Minibinder variants against a YolD-like protein from Clostridia

The binder covered a broad surface of this clostridial YolD-like protein: a helix bearing aromatic and acidic side chains, a largely hydrophobic stretch near the N-terminus, strands with both charged and nonpolar residues, and the adjoining loops.

Target sequence: MPRADRASQFMPFAALKGFEEALAAKEKIIVPKVELSEDALEYLDFQINKLRVGDRVTVVYYEDDAYVKKTGMVTKINPQAGYLTVVTTDIGFEDIRDIQF

Starting design, an 87-residue helical minibinder: SEVEMVLAKIKELKEKLKKTKDPEERLEILEQIMEYDSKLADMFIEAMERRGVKLTEEQKEFFREMNKAMKEEQLKIVAQYIKELQQ

Structure prediction before any mutation:
């Protein structure tokens, strides 16, 4: 009955709802895609506009019901098609949560 | 409380952002907001660990990233949780 060991099961704020569901899904941490605040969207837009081909970055993005990271050189930025490429991985702008330079 | 001071600072910065037009100044304010959001996440993590909750580095990183994405009402809920955990 040490509820402290299960405190993560009782994190009832909306931002962690998908986290609790991912824990319940067992081996794969399945997390709903998080809707960004207006401030976070504006900040991300600044980050994308700062990005240049040849930069080495870590991109945090949503893929296959989870957030993942890819680190490497930006090899392509296609604003018209709405994606960028890190090494060989194409990442749509709509799936990006953060860019760490 | 430290939590209340962080929330007050975030609110102050968001109000300043509403009055700021210059893109470079807006970026500076946004960077500060993200930093205080991350600080709130660290306070939450620390409070949980003091309560004996064992968190992986992946879980800690998730909380930090989620706080950067959170809307103001969600941040207030996080802040209330921190205060409850600290008691």
């Amino acid at each position: 009955m040490p509820r402290a060991d299960r405190a993560s099961q009782f994190m009832p704020f909306a931002a962690l709802k998908g986290f609790e569901e991912a824990l319940a899904a067992k081996e794969k941490i399945i997390v709903p895609k998080v809707e960004l605040s207006e401030d976070a969207l504006e900040y991300l837009d600044f980050q994308i506009n700062k990005l240049r081909v040849g930069d080495r970055v870590t991109v945090v993005y949503y893929e296959d019901d989870a957030y993942v990271k890819k680190t490497g050189m930006v090899t392509k930025i296609n604003p018209q098609a709405g994606y960028l490429t890190v090494v060989t991985t194409d990442i749509g702008f709509e799936d990006i949560r953060d860019i760490q330079f | 409380s430290e939590v209340e001071m962080v929330l007050a600072k975030i609110k102050e910065l968001k109000e300043k952002l509403k009055k700021t037009k210059d893109p470079e100044e807006r970026l500076e304010i946004l960077e500060q907001i993200m930093e205080y959001d991350s600080k709130l996440a660290d306070m939450f993590i620390e409070a949980m660990e003091r309560r004996g909750v064992k968190l992986t580095e992946e879980q800690k990183e998730f909380f930090r990233e989620m706080n950067k994405a959170m809307k103001e009402e969600q941040l207030k809920i996080v802040a209330q949780y921190i205060k409850e955990l600290q008691q």

All structures and outcomes described here were predicted by computer, and none was measured. Each mutant was made from, and compared with, the current lead, initially the starting design. Substituted residues belong to the binder, and the partners they touched belong to the target.

L17R/Q59F changed Leu17 in helix 1, which grazed Asp39 and Glu42, and Gln59 in helix 3, which lay against Phe19. The mutant was expected to be a much weaker binder. It could not be placed reliably on the target, so neither substitution could be singled out.

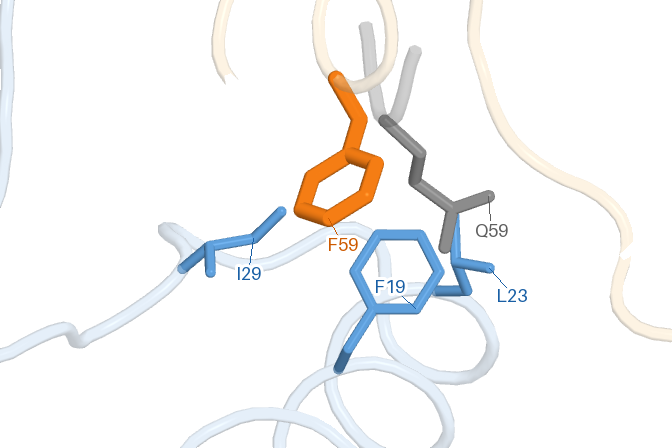
Q59F near target Phe19, Leu23 and Ile29, with the old side chain gray, the new one orange and target residues blue. Only one of the repeated predictions is pictured each time, with dashes for its possible hydrogen bonds; the text follows the consensus of the predictions, so the two can differ.

F62I/E65A altered helix 3, where Phe62 touched Leu16 and Val31, and Glu65 hydrogen-bonded to Gln100 while sitting close to Asp98. A stronger binder was predicted, and it became the current lead. Ile62 rested on Tyr67, and Ala65 on Val60 and Asp98. Removing a negative charge beside Asp98 probably relieved repulsion, though this pair alone could not apportion the credit.

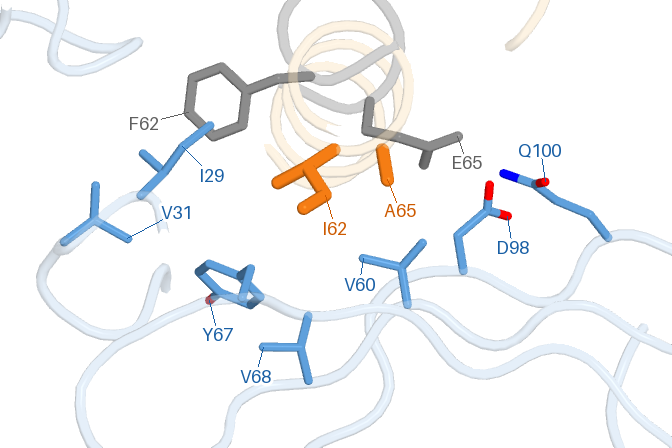
F62I/E65A with target Val31, Val60, Tyr67, Asp98 and Gln100.

F44Y/F63L replaced Phe44 in helix 2, which had no consistent partner in the current lead, and Phe63 in helix 3, which touched Phe19. This mutant was expected to be a stronger binder, and both substitutions were carried forward. Tyr44 met Phe13 and Ala14, Leu63 met Phe13 and Phe19, and binder Arg51 gained a salt bridge to target Glu20. Together they may have fitted the hydrophobic N-terminal stretch more closely.

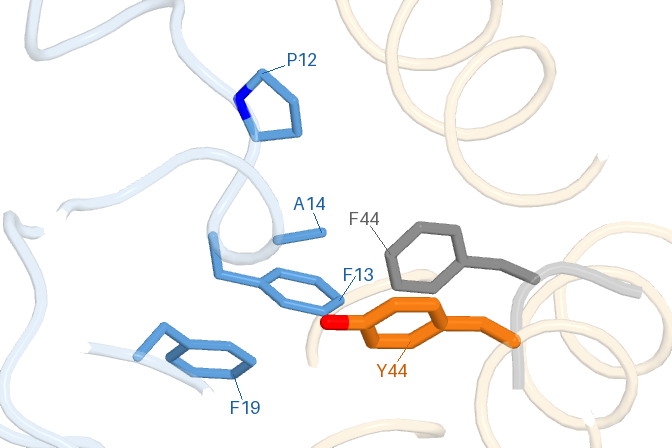
F44Y beside target Pro12, Phe13, Ala14 and Phe19.

M66R/K71N involved Met66 in helix 3, nestled among Phe13, Val31 and Tyr67, and loop residue Lys71, which touched Ser37 and formed a salt bridge with Glu35. Predicted binding was far weaker. No dependable pose emerged, plausibly because a charge entered a hydrophobic site just as a salt bridge was removed.

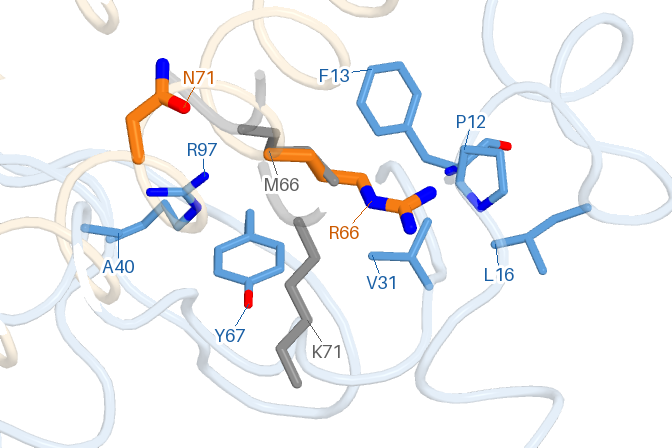
M66R/K71N laid onto the earlier design's pose, near target Phe13, Val31, Tyr67 and Arg97.

K68I/I77L changed Lys68 in helix 3, which paired with Asp98 and made a backbone hydrogen bond to Arg97, and Ile77 in helix 4, which touched Pro12. The result was expected to be a weaker binder. Ile68 lay against Phe13 instead, and Leu77 against Phe10 and Pro12. The added nonpolar contact apparently did not repay the lost polar interactions.

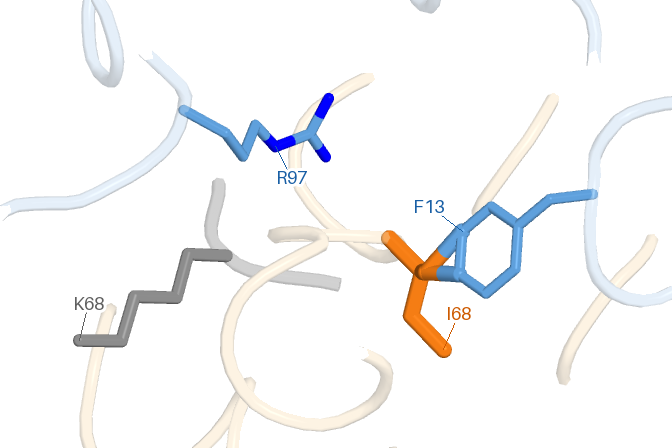
K68I with target Phe13 and Arg97, the old binder laid onto the new pose.

A65E restored glutamate where Ala65 touched Val60 and Asp98. The prediction was for a much weaker binder. Glu65 kept both neighbours but put its carboxylate near that of Asp98, and the distant bridge from binder Arg51 to target Glu20 disappeared. This single substitution supported alanine's part in the earlier gain, most likely through avoided repulsion.

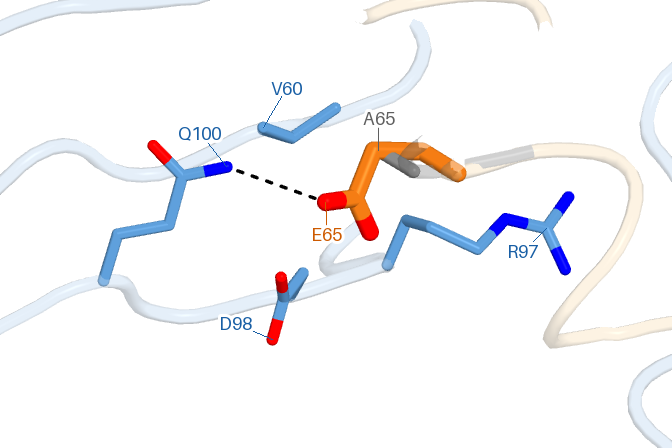
A65E among target Val60, Arg97, Asp98 and Gln100.

E58W/M66W put two tryptophans into helix 3, where Glu58 touched Lys69 and Met66 touched Phe13, Val31 and Tyr67. Binding was expected to be far weaker. Trp58 stayed on Lys69, while Trp66 kept Tyr67 but traded Phe13 and Val31 for Ala15 and Val34. The rigid ring may have been too bulky for methionine's site, although its effect was not isolated.

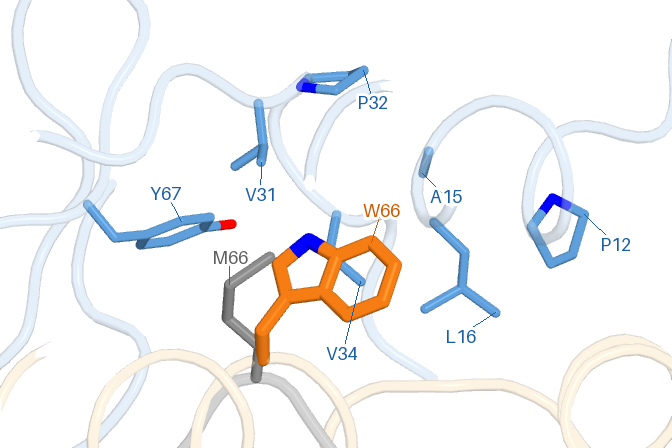
M66W with target Ala15, Val31, Val34 and Tyr67.

L30F enlarged Leu30 in helix 2, which sat against Asp39, Glu42, Tyr43 and Phe46 on the target helix. This mutant was expected to be a weaker binder. Phe30 touched the same residues, so the contacts did not explain the decline.

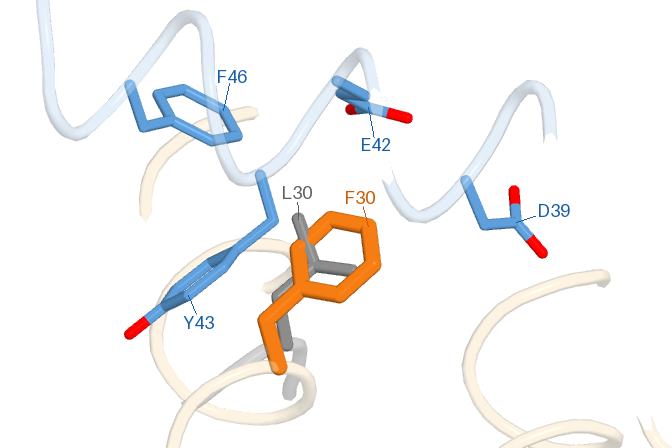
L30F facing target Asp39, Glu42, Tyr43 and Phe46.

M34Y/E58Q exchanged Met34 in helix 2, which leaned on Tyr43, and Glu58, which leaned on Lys69. A much weaker binder was predicted. Both contacts survived, and Tyr34 added a hydrogen bond to the backbone of Asp39. The contacts gave no clear cause, though neutralizing Glu58 could have reduced attraction to Lys69.

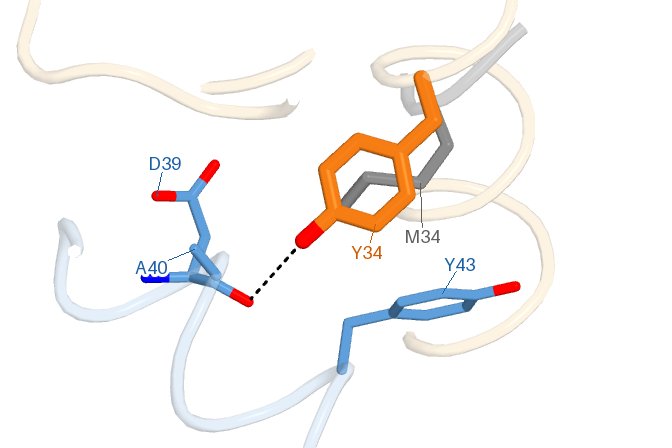
M34Y beside target Asp39, Ala40 and Tyr43.

M70Q changed Met70, in the loop after helix 3, which only brushed Ser37 and Arg97. It was expected to be a far weaker binder. Gln70 just reached Val34, and the binder shifted, losing contacts with target Ala14, Glu20 and Lys69. Methionine may have helped set the binder's position despite making little direct contact.

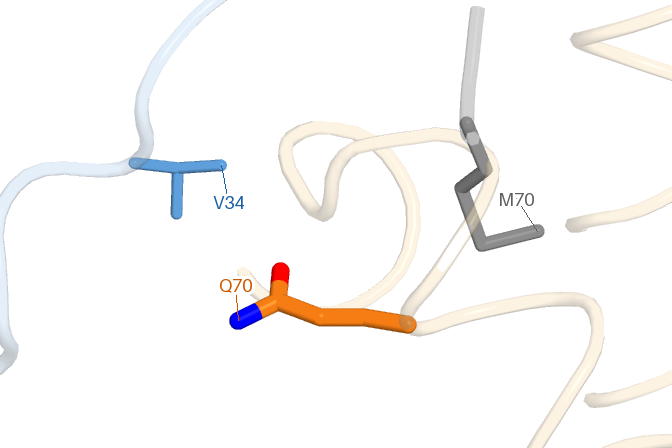
M70Q near target Val34, the old binder laid onto the new pose.

R26H/E61Y replaced Arg26 in helix 2 and Glu61 in helix 3, which formed salt bridges with Glu42 and Lys69, respectively. Predicted binding was essentially unchanged, and the current lead was retained. His26 hydrogen-bonded to Glu42, and Tyr61 spread over Thr58, Val60, Lys69 and Gln100, perhaps offsetting the lost bridges.

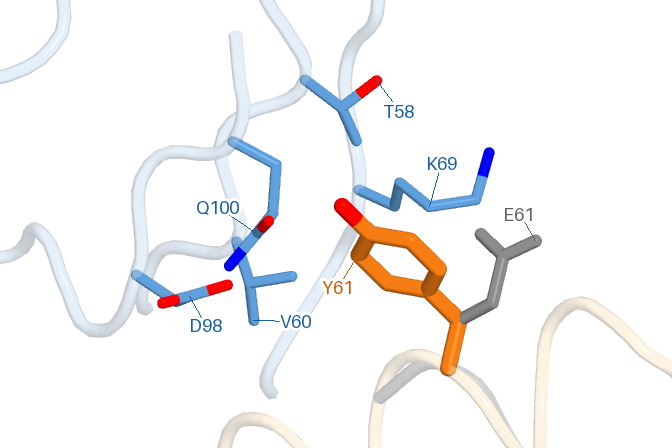
E61Y with target Thr58, Val60, Lys69 and Gln100.

L30N/K71I altered Leu30, seated on the target helix, and Lys71, the partner of Glu35 and Ser37. The pair was expected to make a much weaker binder. No reliable complex was obtained. Lost hydrophobic packing, the lost salt bridge or both could have been responsible.

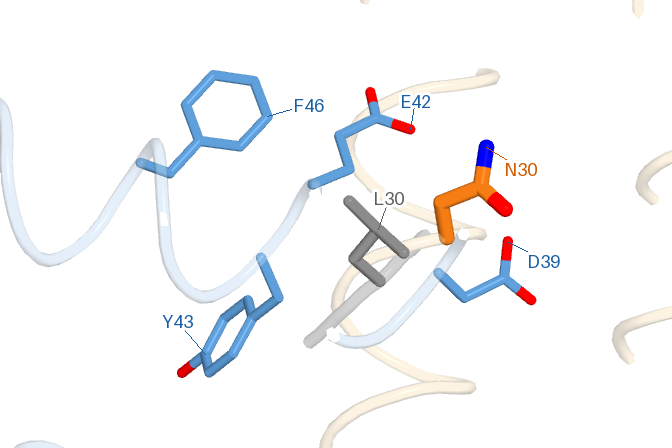
L30N laid onto the earlier design's pose, with target Asp39, Glu42, Tyr43 and Phe46.

L30E/K54R changed the same leucine along with loop residue Lys54, which skimmed Leu23. Modelled binding was again far weaker. Arg54 made a backbone hydrogen bond to Lys26, while Glu30 kept Tyr43 but lost Asp39 and Phe46. It also lay close to Glu42, suggesting repulsion on top of poorer packing.

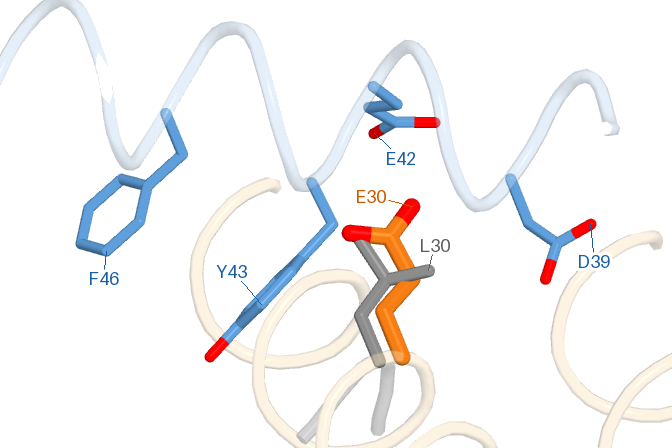
L30E beside target Asp39, Glu42, Tyr43 and Phe46.

L30K/M34E placed charges at Leu30 and Met34, a helical turn apart and both in contact with Tyr43. This was expected to be a much weaker binder, and its placement on the target was uncertain. Despite its acidic residues, that face of the target helix seemed to prefer nonpolar partners around its aromatic rings.

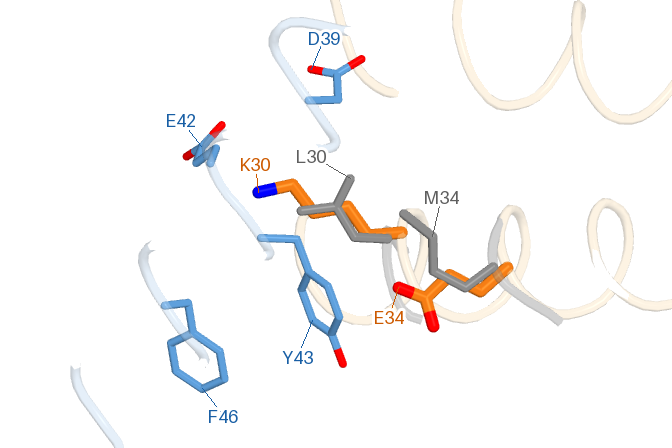
L30K/M34E with target Asp39, Glu42, Tyr43 and Phe46.

D37K reversed the charge of Asp37 in helix 2, which had no persistent target contact. The mutant was expected to be a stronger binder and became the current lead. Lys37 hydrogen-bonded to target Ser37 and formed a salt bridge with Asp39, while binder Val53 gained contact with target Leu23 and Ala24. A long, positive side chain probably suited this acidic edge better than a short, negative one.

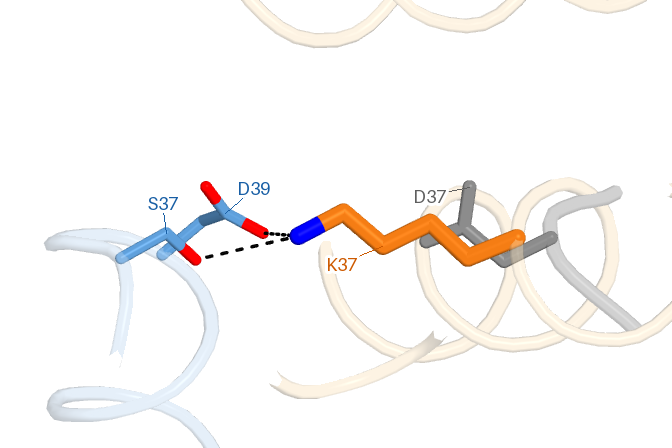
D37K next to target Ser37 and Asp39.

I62F returned phenylalanine to the site where Ile62 now touched Tyr67 and Val68. A weaker binder was predicted. Phe62 reached Val60, Val68 and Lys69, but binder Arg51 and Val53 lost their hold on target Glu20, Leu23 and Ala24. The smaller isoleucine may have let both regions settle at once.

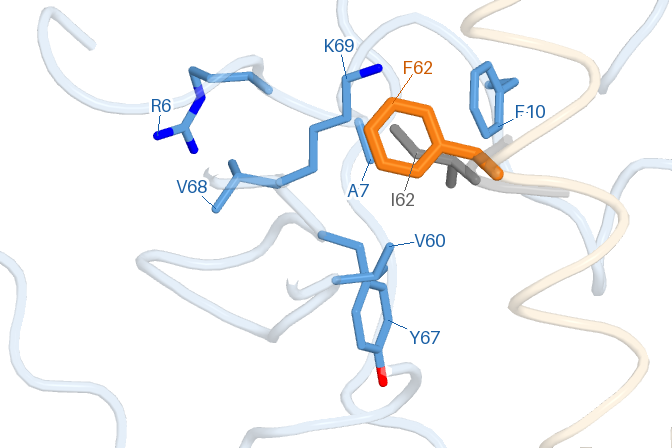
I62F among target Val60, Tyr67, Val68 and Lys69.

E31I/Q74M replaced Glu31 in helix 2, which lay against Tyr43, and Gln74 in helix 4, which scarcely reached Pro12. Binding was expected to be much weaker. Without a trustworthy pose, there were no contacts to explain why these more hydrophobic residues fared badly.

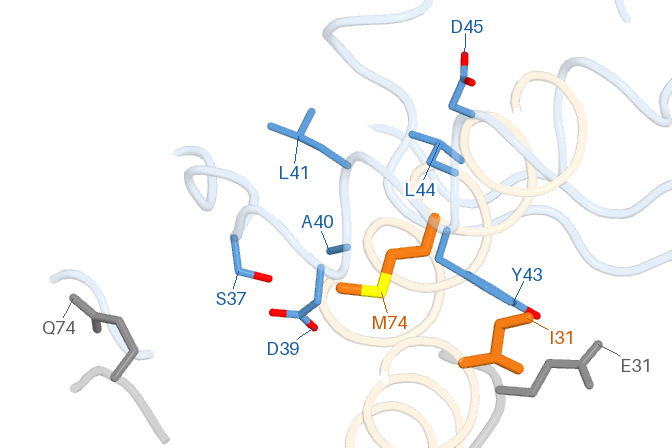
E31I/Q74M laid onto the earlier design's pose, near target Ser37, Asp39, Tyr43 and Leu44.

M66F changed Met66, by then surrounded by Phe13, Val31, Val34 and Tyr67. The mutant was expected to be a weaker binder. Phe66 retained only Tyr67, and binder Ala69 lost target Val34. As the arginine and tryptophan mutants had also suggested, this site seemed to need a side chain both nonpolar and flexible.

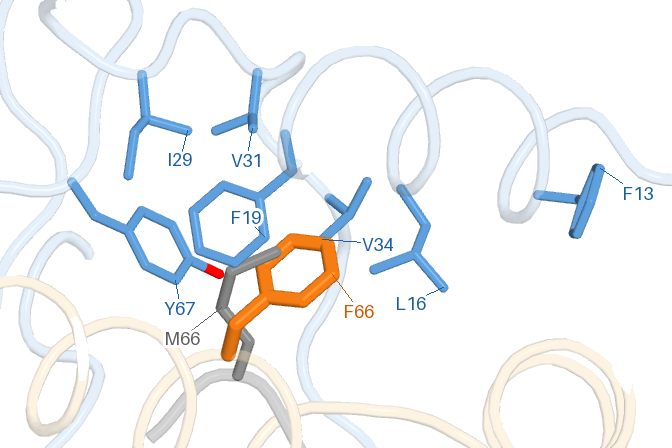
M66F with target Phe13, Val31, Val34 and Tyr67.

A69E/M70R altered Ala69 at the end of helix 3, which touched Val34 and Arg97, and Met70, which now touched Phe13; both made backbone hydrogen bonds to Ser37. The prediction was for a far weaker binder. Glu69 gained a salt bridge to Arg97 and a hydrogen bond to Tyr67, but Arg70 hardly reached Ser37, and the binder shifted, losing contacts with target Ala14 and Glu20. The resemblance to M70Q suggested that losing methionine contributed.

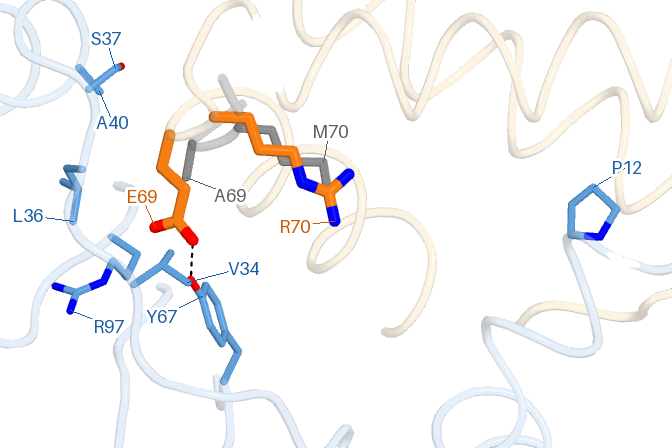
A69E/M70R near target Val34, Leu36, Ser37, Tyr67 and Arg97.

The best design overall carried D37K/F44Y/F62I/F63L/E65A and was expected to be a much stronger binder than the start, with a confidently modelled interface.

Its sequence: SEVEMVLAKIKELKEKLKKTKDPEERLEILEQIMEYKSKLADMYIEAMERRGVKLTEEQKEILRAMNKAMKEEQLKIVAQYIKELQQ

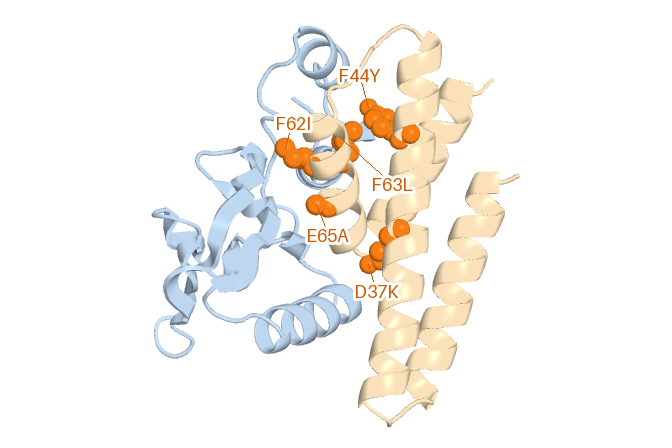
The whole final complex, with the target pale blue, the binder pale orange and side chains that differ from the start as orange spheres.

Against the target helix bearing Tyr43 and Phe46, the predictions favored aliphatic binder residues at 27, 30 and 34, particularly leucine at 30. Around these they favored positive charges, with binder Lys14 and Lys37 facing target Asp39 and binder Lys71 facing target Glu35. Binder Tyr44 and Leu63, tested only together, suited the patch around target Phe13 and Phe19. Toward the strands and nearby loops, the preferred binder residues were a compact isoleucine at 62, a small, neutral alanine at 65, flexible methionines at 66 and 70, and probably lysine at 68. Positions 26 and 61 tolerated a joint change to histidine and tyrosine.

The predictions disfavored glutamate at 65, phenylalanine at 30, 62 or 66, and polar replacements for Met70. Mutants with polar or charged side chains at 30, 34 or 66 also fared poorly, though each carried a second substitution.